The target is a bacterial HEPN AbiJ-N-terminal domain-containing protein.

Target sequence: MATHDNDDDNSQNFIKLCNNILEKEMSGYRFVNRVITSITSKEEIDSIEQAIKNSDRLNGASTHFNSALQLLSDRKNPDYRNSIKESISAIESTCMVITGDSNATLGKALKTIESSLEKELHPALRGAFEKLYGYTSDAEGIRHGLMEEPNLKFEDAKFMLVVCSGFVNYLKDKIKD

Starting binder sequence: REKAGAKFLKLILKREDPKVYGLFKNNADLVDQLIDHIFDDDDDDEDDGVFKFKFVIFKAAKK

Structure prediction before any mutation:
């Protein structure tokens, strides 16, 4: 068990102070989930932190998103490829929790969510996520998917983290009682 | 092992503003990350790095 000397209120107040100063100084980085990261959009930061924060039912997704963030934030040895894998794994973990099926793929999970939660995802949104997932996992017969790209960059990993975070936040809202 | 910049910052804060030093001491891991970004930039804005360092201290002291 990792014990921390952080009073959550104290460290959150310190983070808010630092981020306010960094914003006023027009810096290119912020604290995001306690990690200095080259992400300055409050909306993106809030989306990522919201996706990580709700851990009880979705602890697997939270762990994957935190790993994705850590991997893209490492200044000396960033790992954008594995950061993207972690963002996708967070989606898969969420789908497994929602469907109760440890073998569910994103495509199967989306169809199951549509059927079993009595709430339809918009067909365009579902299609967009299926195509994006296929692009990142080489599923659906897409050639030269994202993971075959030799020069993955920070913006690729950030895009996936933000999009996947938003998707998980959306799914959480759809499954609330 | 603590980087020289982080150790230097902590010594200055302890002497100049014990309240701000306490806040920085209690959040050492976050402070280390911040200082690493400020002092790990190896470009022509060396004066900007010192400015950001002083500004962070000054703003933290005001809060």
């Amino acid at each position: 068990m990792a014990t921390h000397d952080n009073d959550d209120d104290n460290s959150q107040n310190f983070i808010k102070l630092c981020n306010n100063i960094l914003e006023k100084e027009m810096s290119g980085y912020r604290f995001v989930n306690r990690v200095i990261t080259s992400i300055t959009s409050k909306e993106e930061i809030d989306s990522i932190e919201q996706a990580i924060k709700n851990s009880d039912r979705l602890n697997g997704a939270s762990t994957h998103f935190n790993s994705a963030l850590q991997l893209l934030s490492d200044r000396k040895n960033p790992d954008y490829r594995n950061s993207i894998k972690e963002s996708i794994s967070a989606i898969e973990s969420t789908c497994m929790v929602i469907t109760g099926d440890s073998n569910a793929t994103l495509g199967k999970a989306l169809k199951t969510i549509e059927s079993s939660l009595e709430k339809e995802l918009h067909p365009a949104l579902r299609g967009a996520f299926e195509k994006l997932y296929g692009y990142t996992s080489d599923a659906e017969g897409i050639r030269h998917g994202l993971m075959e790209e030799p020069n993955l960059k920070f913006e690729d990993a950030k895009f996936m983290l933000v999009v996947c975070s938003g998707f998980v936040n959306y799914l959480k809202d759809k499954i609330k009682d | 092992r603590e980087k020289a910049g982080a150790k230097f910052l902590k010594l200055i804060l302890k002497r100049e503003d014990p309240k701000v030093y306490g806040l920085f001491k209690n959040n050492a891991d976050l402070v280390d990350q911040l200082i690493d970004h400020i002092f790990d930039d190896d470009d022509d804005d060396e004066d900007d790095g010192v400015f950001k360092f002083k500004f962070v201290i000054f703003k933290a002291a005001k809060k």

All structures and outcomes below are computed, and none has been tested in the laboratory.

## Mutant 1: F24->Y/Q33->N/K63->R

In the starting binder, F24 rests against target F14, and K63 has no lasting contact. Binder Q33 lies against target F31 and I36 and hydrogen-bonds to the backbone of R34 and I36.

The combination is predicted to be harmful and yields no reliable binding arrangement. The shorter asparagine may fall short of the target backbone, or the tyrosine hydroxyl may suit a nonpolar contact poorly.

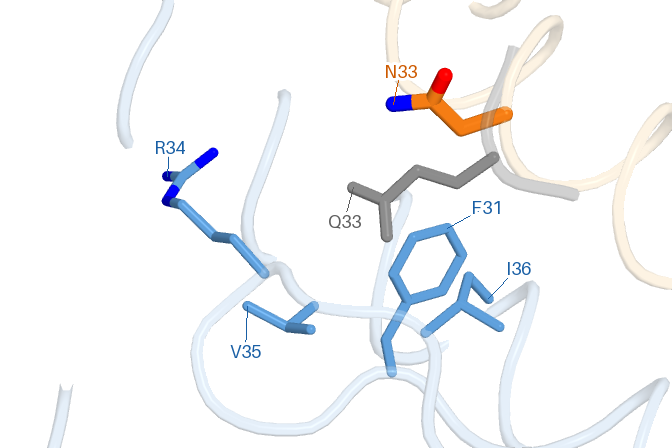
Q33->N beside target F31, R34, V35 and I36, with the old side chain in gray, the new one in orange and target residues in blue. Dashes in these pictures mark polar contacts in a single prediction; some don't hold up in repeat predictions, and the text doesn't count them.

## Mutant 2: F55->R/K59->Y

Binder F55 and K59, both in the fourth helix, have no persistent contact with the target.

The pair is predicted to be harmless but brings no gain, so the starting design stays. R55 forms a salt bridge with target E25, and Y59 meets target I21. The binder also shifts and its F24 leaves target F14, which may cancel the benefit.

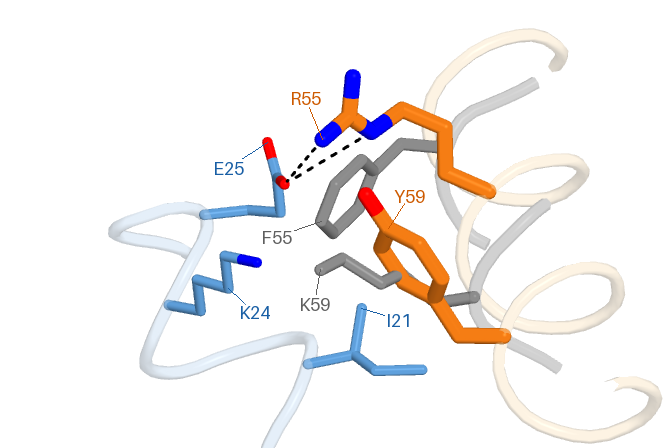
F55->R/K59->Y with target I21, K24 and E25.

## Mutant 3: L30->E/H37->I

Both positions lie in the binder's third helix. L30 sits among target F14, I15, F31 and R34, while H37 touches target Y29, I36 and R75 and hydrogen-bonds to R75.

The predicted effect is neutral, and neither substitution is kept. In a shifted pose, E30 loses target F14 but forms a salt bridge with R34. I37 keeps the histidine's neighbors without its hydrogen bond, and binder D36 pairs with target R75. The new charge pairs plausibly offset the losses.

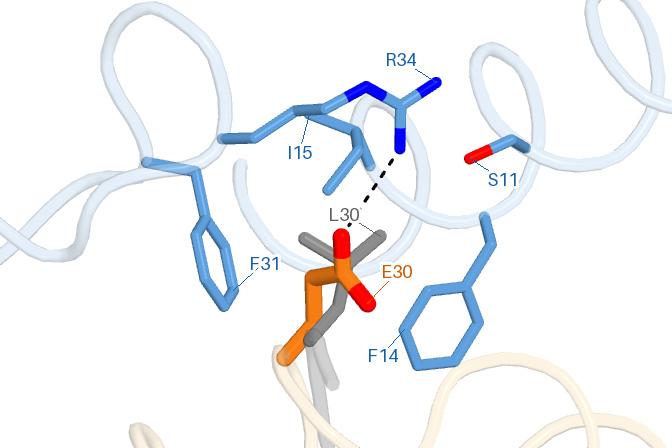
L30->E with target S11, F14, I15, F31 and R34.

## Mutant 4: N27->M/V56->M/A60->W

Binder N27, in a loop, lies against target S11 and F14. Binder V56 grazes target I21, and A60 grazes L17 and I21.

These substitutions are predicted to be harmful, leaving the binder's placement uncertain. All three add bulk, so crowding is possible, as is disruption of the loop around position 27.

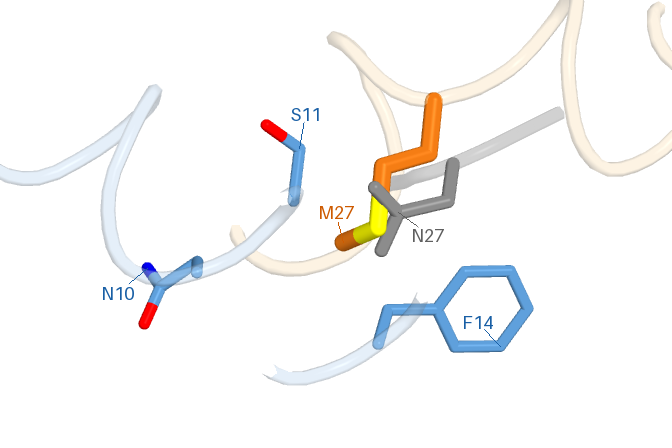
N27->M with target N10, S11 and F14.

## Mutant 5: D41->N/K63->H

Binder D41 only brushes target R75, and the terminal K63 makes no stable contact.

This mutant is predicted to be harmless, with no advantage over the start, and is set aside. Neither new residue holds onto the target, although binder D40 now lies against target R75. The two charges removed appear to contribute little.

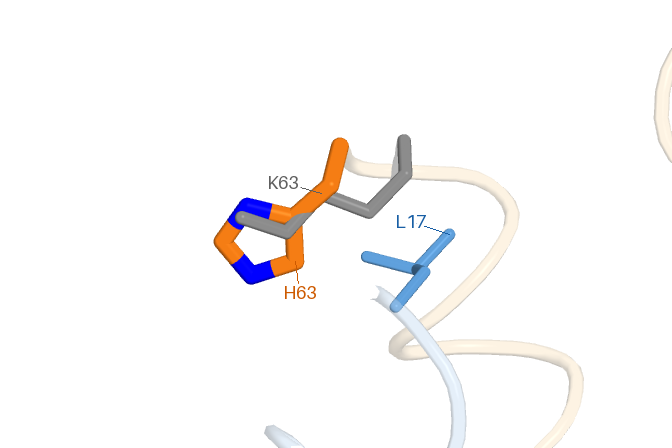
K63->H with target L17.

## Mutant 6: F55->H/K59->Y

The substitutions again replace binder F55 and K59, which do not engage the target in the starting design.

The prediction is again neutral, and the start remains the best design so far. Neither H55 nor Y59 makes a lasting contact. Together with mutant 2, this suggests that the interface depends little on these positions.

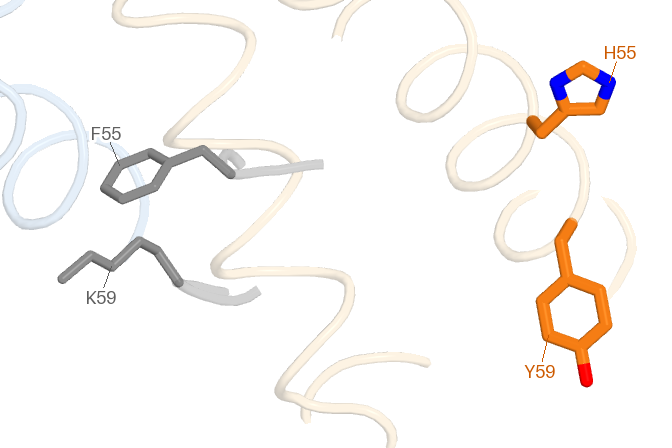
F55->H/K59->Y, with the old binder overlaid on the new pose and no target residue near enough to be drawn.

## Mutant 7: K7->R/L11->I

K7 and L11 sit in the binder's first helix, and neither touches the target consistently.

The pair is predicted to be very helpful, and this mutant becomes the best design so far. The pose shifts, with R7 forming a salt bridge to target E25 and I11 lying against I21 and E25. Binder F8 now reaches target C18, I21 and L22, while binder Q33 loses target F31.

The gain probably comes from recruiting the first helix, which covers a hydrophobic patch and pairs with the acid at its edge. The share of each substitution is unknown.

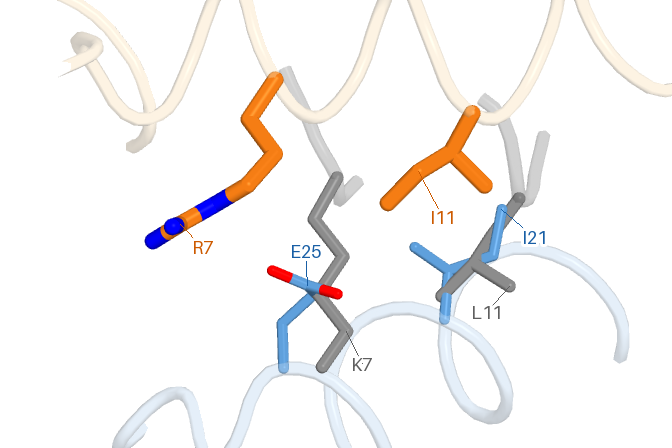
K7->R/L11->I with target I21 and E25, the old binder overlaid on the new pose.

## Mutant 8: R15->N/L23->W/D29->F

In the design carrying R7 and I11, binder R15 skims target L17, and L23 rests on target N10, N13 and F14. Binder D29 forms a salt bridge with target R34.

The set is predicted to be very harmful. N15 makes no lasting contact, W23 trades target N10 for L17, and F29 hardly reaches R34. Binder I38 gains target L22 and I36, but binder I12 loses target I21. The lost salt bridge or the bulky tryptophan could be responsible.

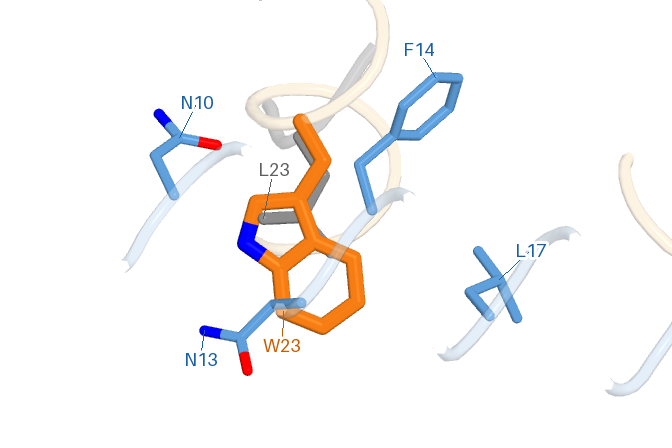
L23->W with target N10, N13, F14 and L17.

## Mutant 9: E2->D/N26->Q/H37->Q

Binder E2 has no stable partner, and N26 just reaches target N10. Binder H37 now lies against target Y29, I36 and R75 without a hydrogen bond.

All three are carried forward, because together they are predicted to be helpful. D2 hydrogen-bonds to target S27 and touches Y29, and Q26 hydrogen-bonds to target N10. Q37 retains the histidine's neighbors, bonds to the backbone of target S73, and uses its own backbone to bond to R75. Binder A4 also settles against target E25 and S27, and binder R7 bonds to the E25 backbone.

Well-placed polar groups around the hydrophobic center likely explain the gain, though no single substitution can be credited.

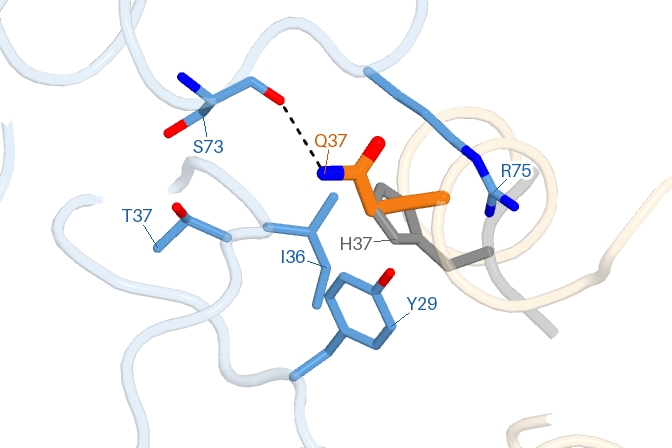
H37->Q with target Y29, I36, T37, S73 and R75.

## Mutant 10: F8->P/Q26->Y

Binder F8 covers target C18, I21 and L22, and the newly introduced Q26 hydrogen-bonds to target N10.

A very harmful effect is predicted, with no dependable pose for the complex. Proline removes the aromatic ring and tends to disrupt helices, so it may unseat the first helix. Tyrosine may also be unable to reproduce the glutamine's hydrogen bond.

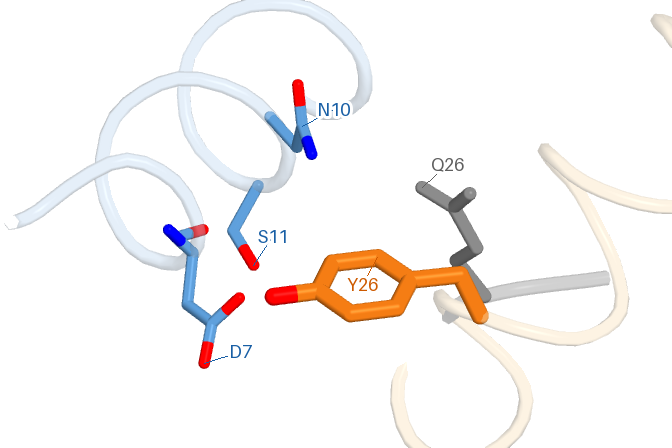
Q26->Y with target D7, N10 and S11.

## Mutant 11: Q26->A/Q37->V/F39->Q

Binder Q26 hydrogen-bonds to target N10, and Q37 to target S73 and R75. Binder F39 has only a glancing contact with R75.

This mutant is predicted to be very harmful. A26 and Q39 have no lasting contacts, and V37 keeps its neighbors but loses the hydrogen bonds. Binder L23 and N27 also lose target N10, and binder I11 loses target I21. Regained contacts from binder D29 to target R34 and binder Q33 to target F31 do not compensate. Weakening both polar edges at once is the likely cause.

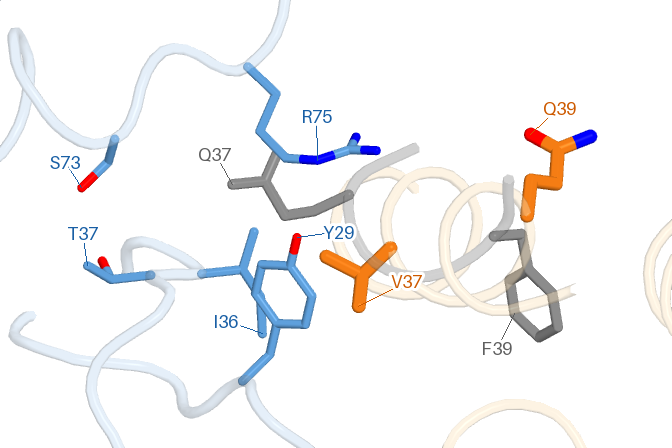
Q37->V/F39->Q with target Y29, I36, T37, S73 and R75.

## Mutant 12: F24->M/I38->V

Binder F24 now spans target F14 and C18, and binder I38 leans on target Y29.

Although both replacements are hydrophobic, they are predicted to be very harmful. M24 keeps F14 but loses C18, while V38 keeps Y29 and adds I36. Binder F8 also loses target L22, and the hydrogen bond from binder N27 to target N10 disappears. A flexible methionine may fill the center of the interface less well than a flat, rigid ring.

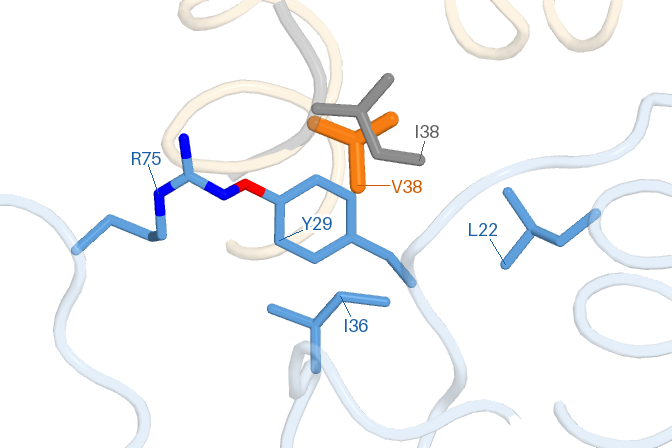
I38->V with target L22, Y29, I36 and R75.

## Mutant 13: A4->G/L30->I

Binder A4, in the first helix, touches target E25 and S27. Binder L30 nestles among target F14, I15, F31 and R34.

The pair is predicted to be very harmful, and no credible pose emerges. Isoleucine branches close to the backbone and may fit this site poorly, whereas glutamate, tolerated in the earlier pose of mutant 3, has no such branch. Glycine could also loosen the first helix.

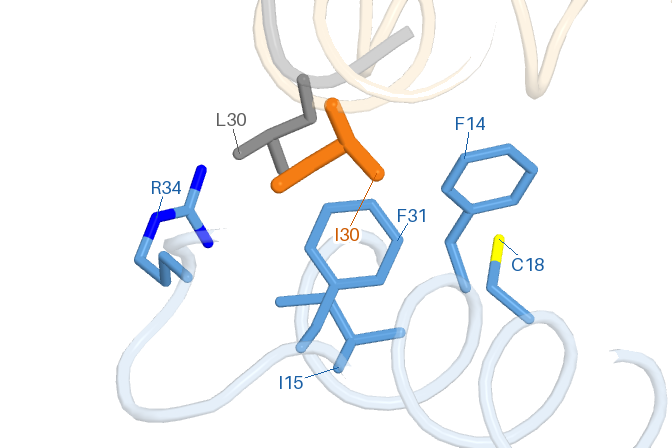
L30->I with target F14, I15, C18, F31 and R34.

## Mutant 14: A4->H/N27->H

Binder A4 sits against target E25 and S27, while binder N27 hydrogen-bonds to target N10 and touches S11 and F14.

Two histidines here are predicted to be very harmful, and the binder has no well-defined position. The rings may be too large for these close contacts. Mutant 4 also enlarged residue 27, but neither mutant tests that position alone.

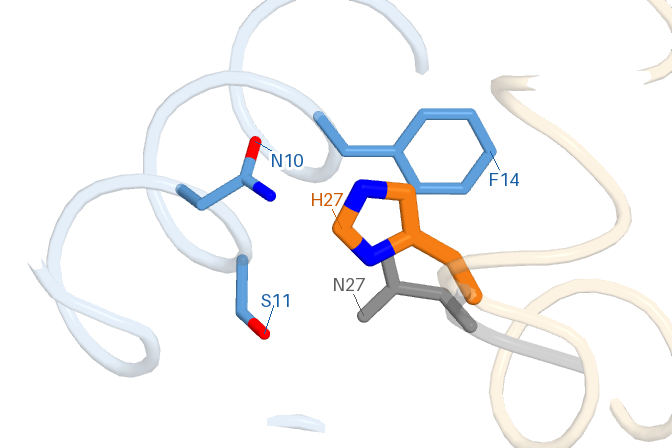
N27->H with target N10, S11 and F14.

## Mutant 15: F8->L/F24->M

These binder phenylalanines both touch target C18, with F8 extending to I21 and L22, and F24 to F14.

Replacing them is predicted to be very harmful. L8 keeps the same partners, but M24 again loses C18. Binder R7 loses its salt bridge to target E25, and binder A4 and D2 slip off target E25 and S27, respectively, although D2 gains a bond to the target G28 backbone. The resemblance to mutant 12 casts suspicion on F24->M without clearing F8->L.

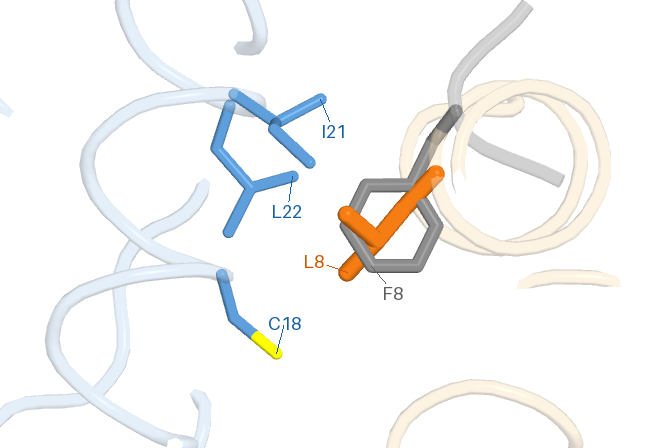
F8->L with target C18, I21 and L22.

## Mutant 16: A4->G/I12->V

Binder A4 contacts target E25 and S27, and binder I12, further along the same helix, grazes target I21.

The pair is predicted to be helpful and is kept. G4 lightly touches target E25, M26 and S27, and V12 still grazes I21. Binder D2 gains a hydrogen bond to the backbone of target G28, and binder Q37 to that of target I36. Binder L23 loses target N10, and binder L30 loses target R34.

Smaller side chains may let the binder settle into better hydrogen-bonding geometry. Since G4 is accepted here, L30->I becomes the likelier problem in mutant 13.

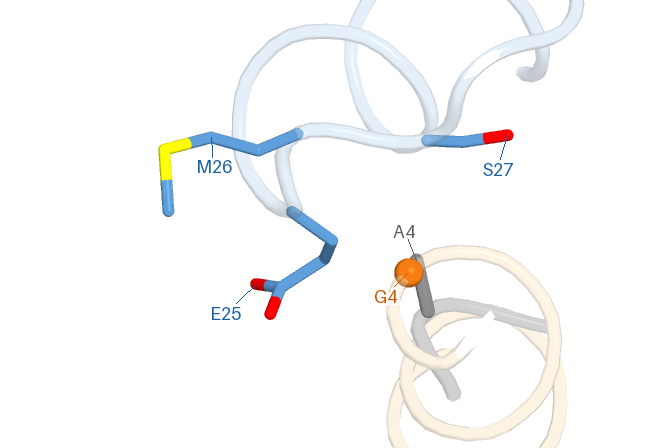
A4->G with target E25, M26 and S27.

## Final design and target preferences

Mutant 16 is the best design overall and is predicted to be a large improvement on the start, with a confidently modelled interface. It carries E2->D/A4->G/K7->R/L11->I/I12->V/N26->Q/H37->Q.

Final binder sequence: RDKGGARFLKIVLKREDPKVYGLFKQNADLVDQLIDQIFDDDDDDEDDGVFKFKFVIFKAAKK

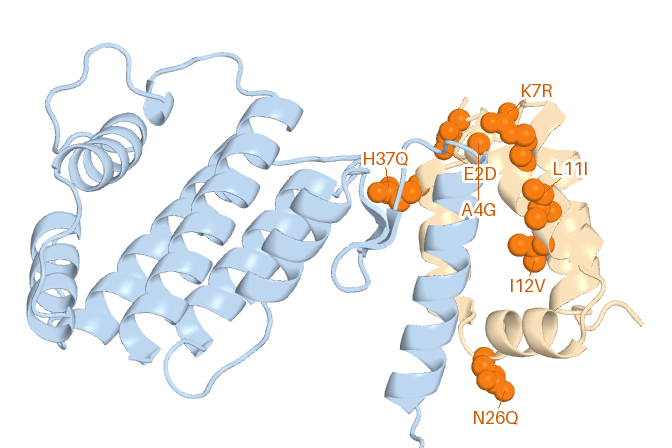
The final complex, with the target in pale blue, the binder in pale orange and side chains that differ from the start as orange spheres.

The predictions favor a binder that covers the target's hydrophobic surface from F14 to L22 and across F31 and I36. Phenylalanines at binder positions 8 and 24 flank target C18, and binder I11 covers target I21. Binder L23, L30 and V31 surround target F14, binder L34 covers target F31 and I36, and binder I38 meets target Y29.

Around this center, the favored side chains are polar. Binder R7 pairs with target E25, binder D40 with target R75, and binder D2 bonds to target S27 and G28. Amides suit binder positions 26 and 27, facing target N10, and positions 33 and 37, which bond to exposed target backbone at R34, I36 and S73. Position 4 appears to need a small residue.

The predictions argue against replacing the central phenylalanines, putting proline in the first helix or isoleucine at binder position 30, adding bulk at positions 4, 23 or 27, and removing the edge amides. Changes at binder positions 41, 55, 59 and 63 offer no predicted gain in the starting design. Because every mutant combines substitutions, these preferences for individual positions remain inferences.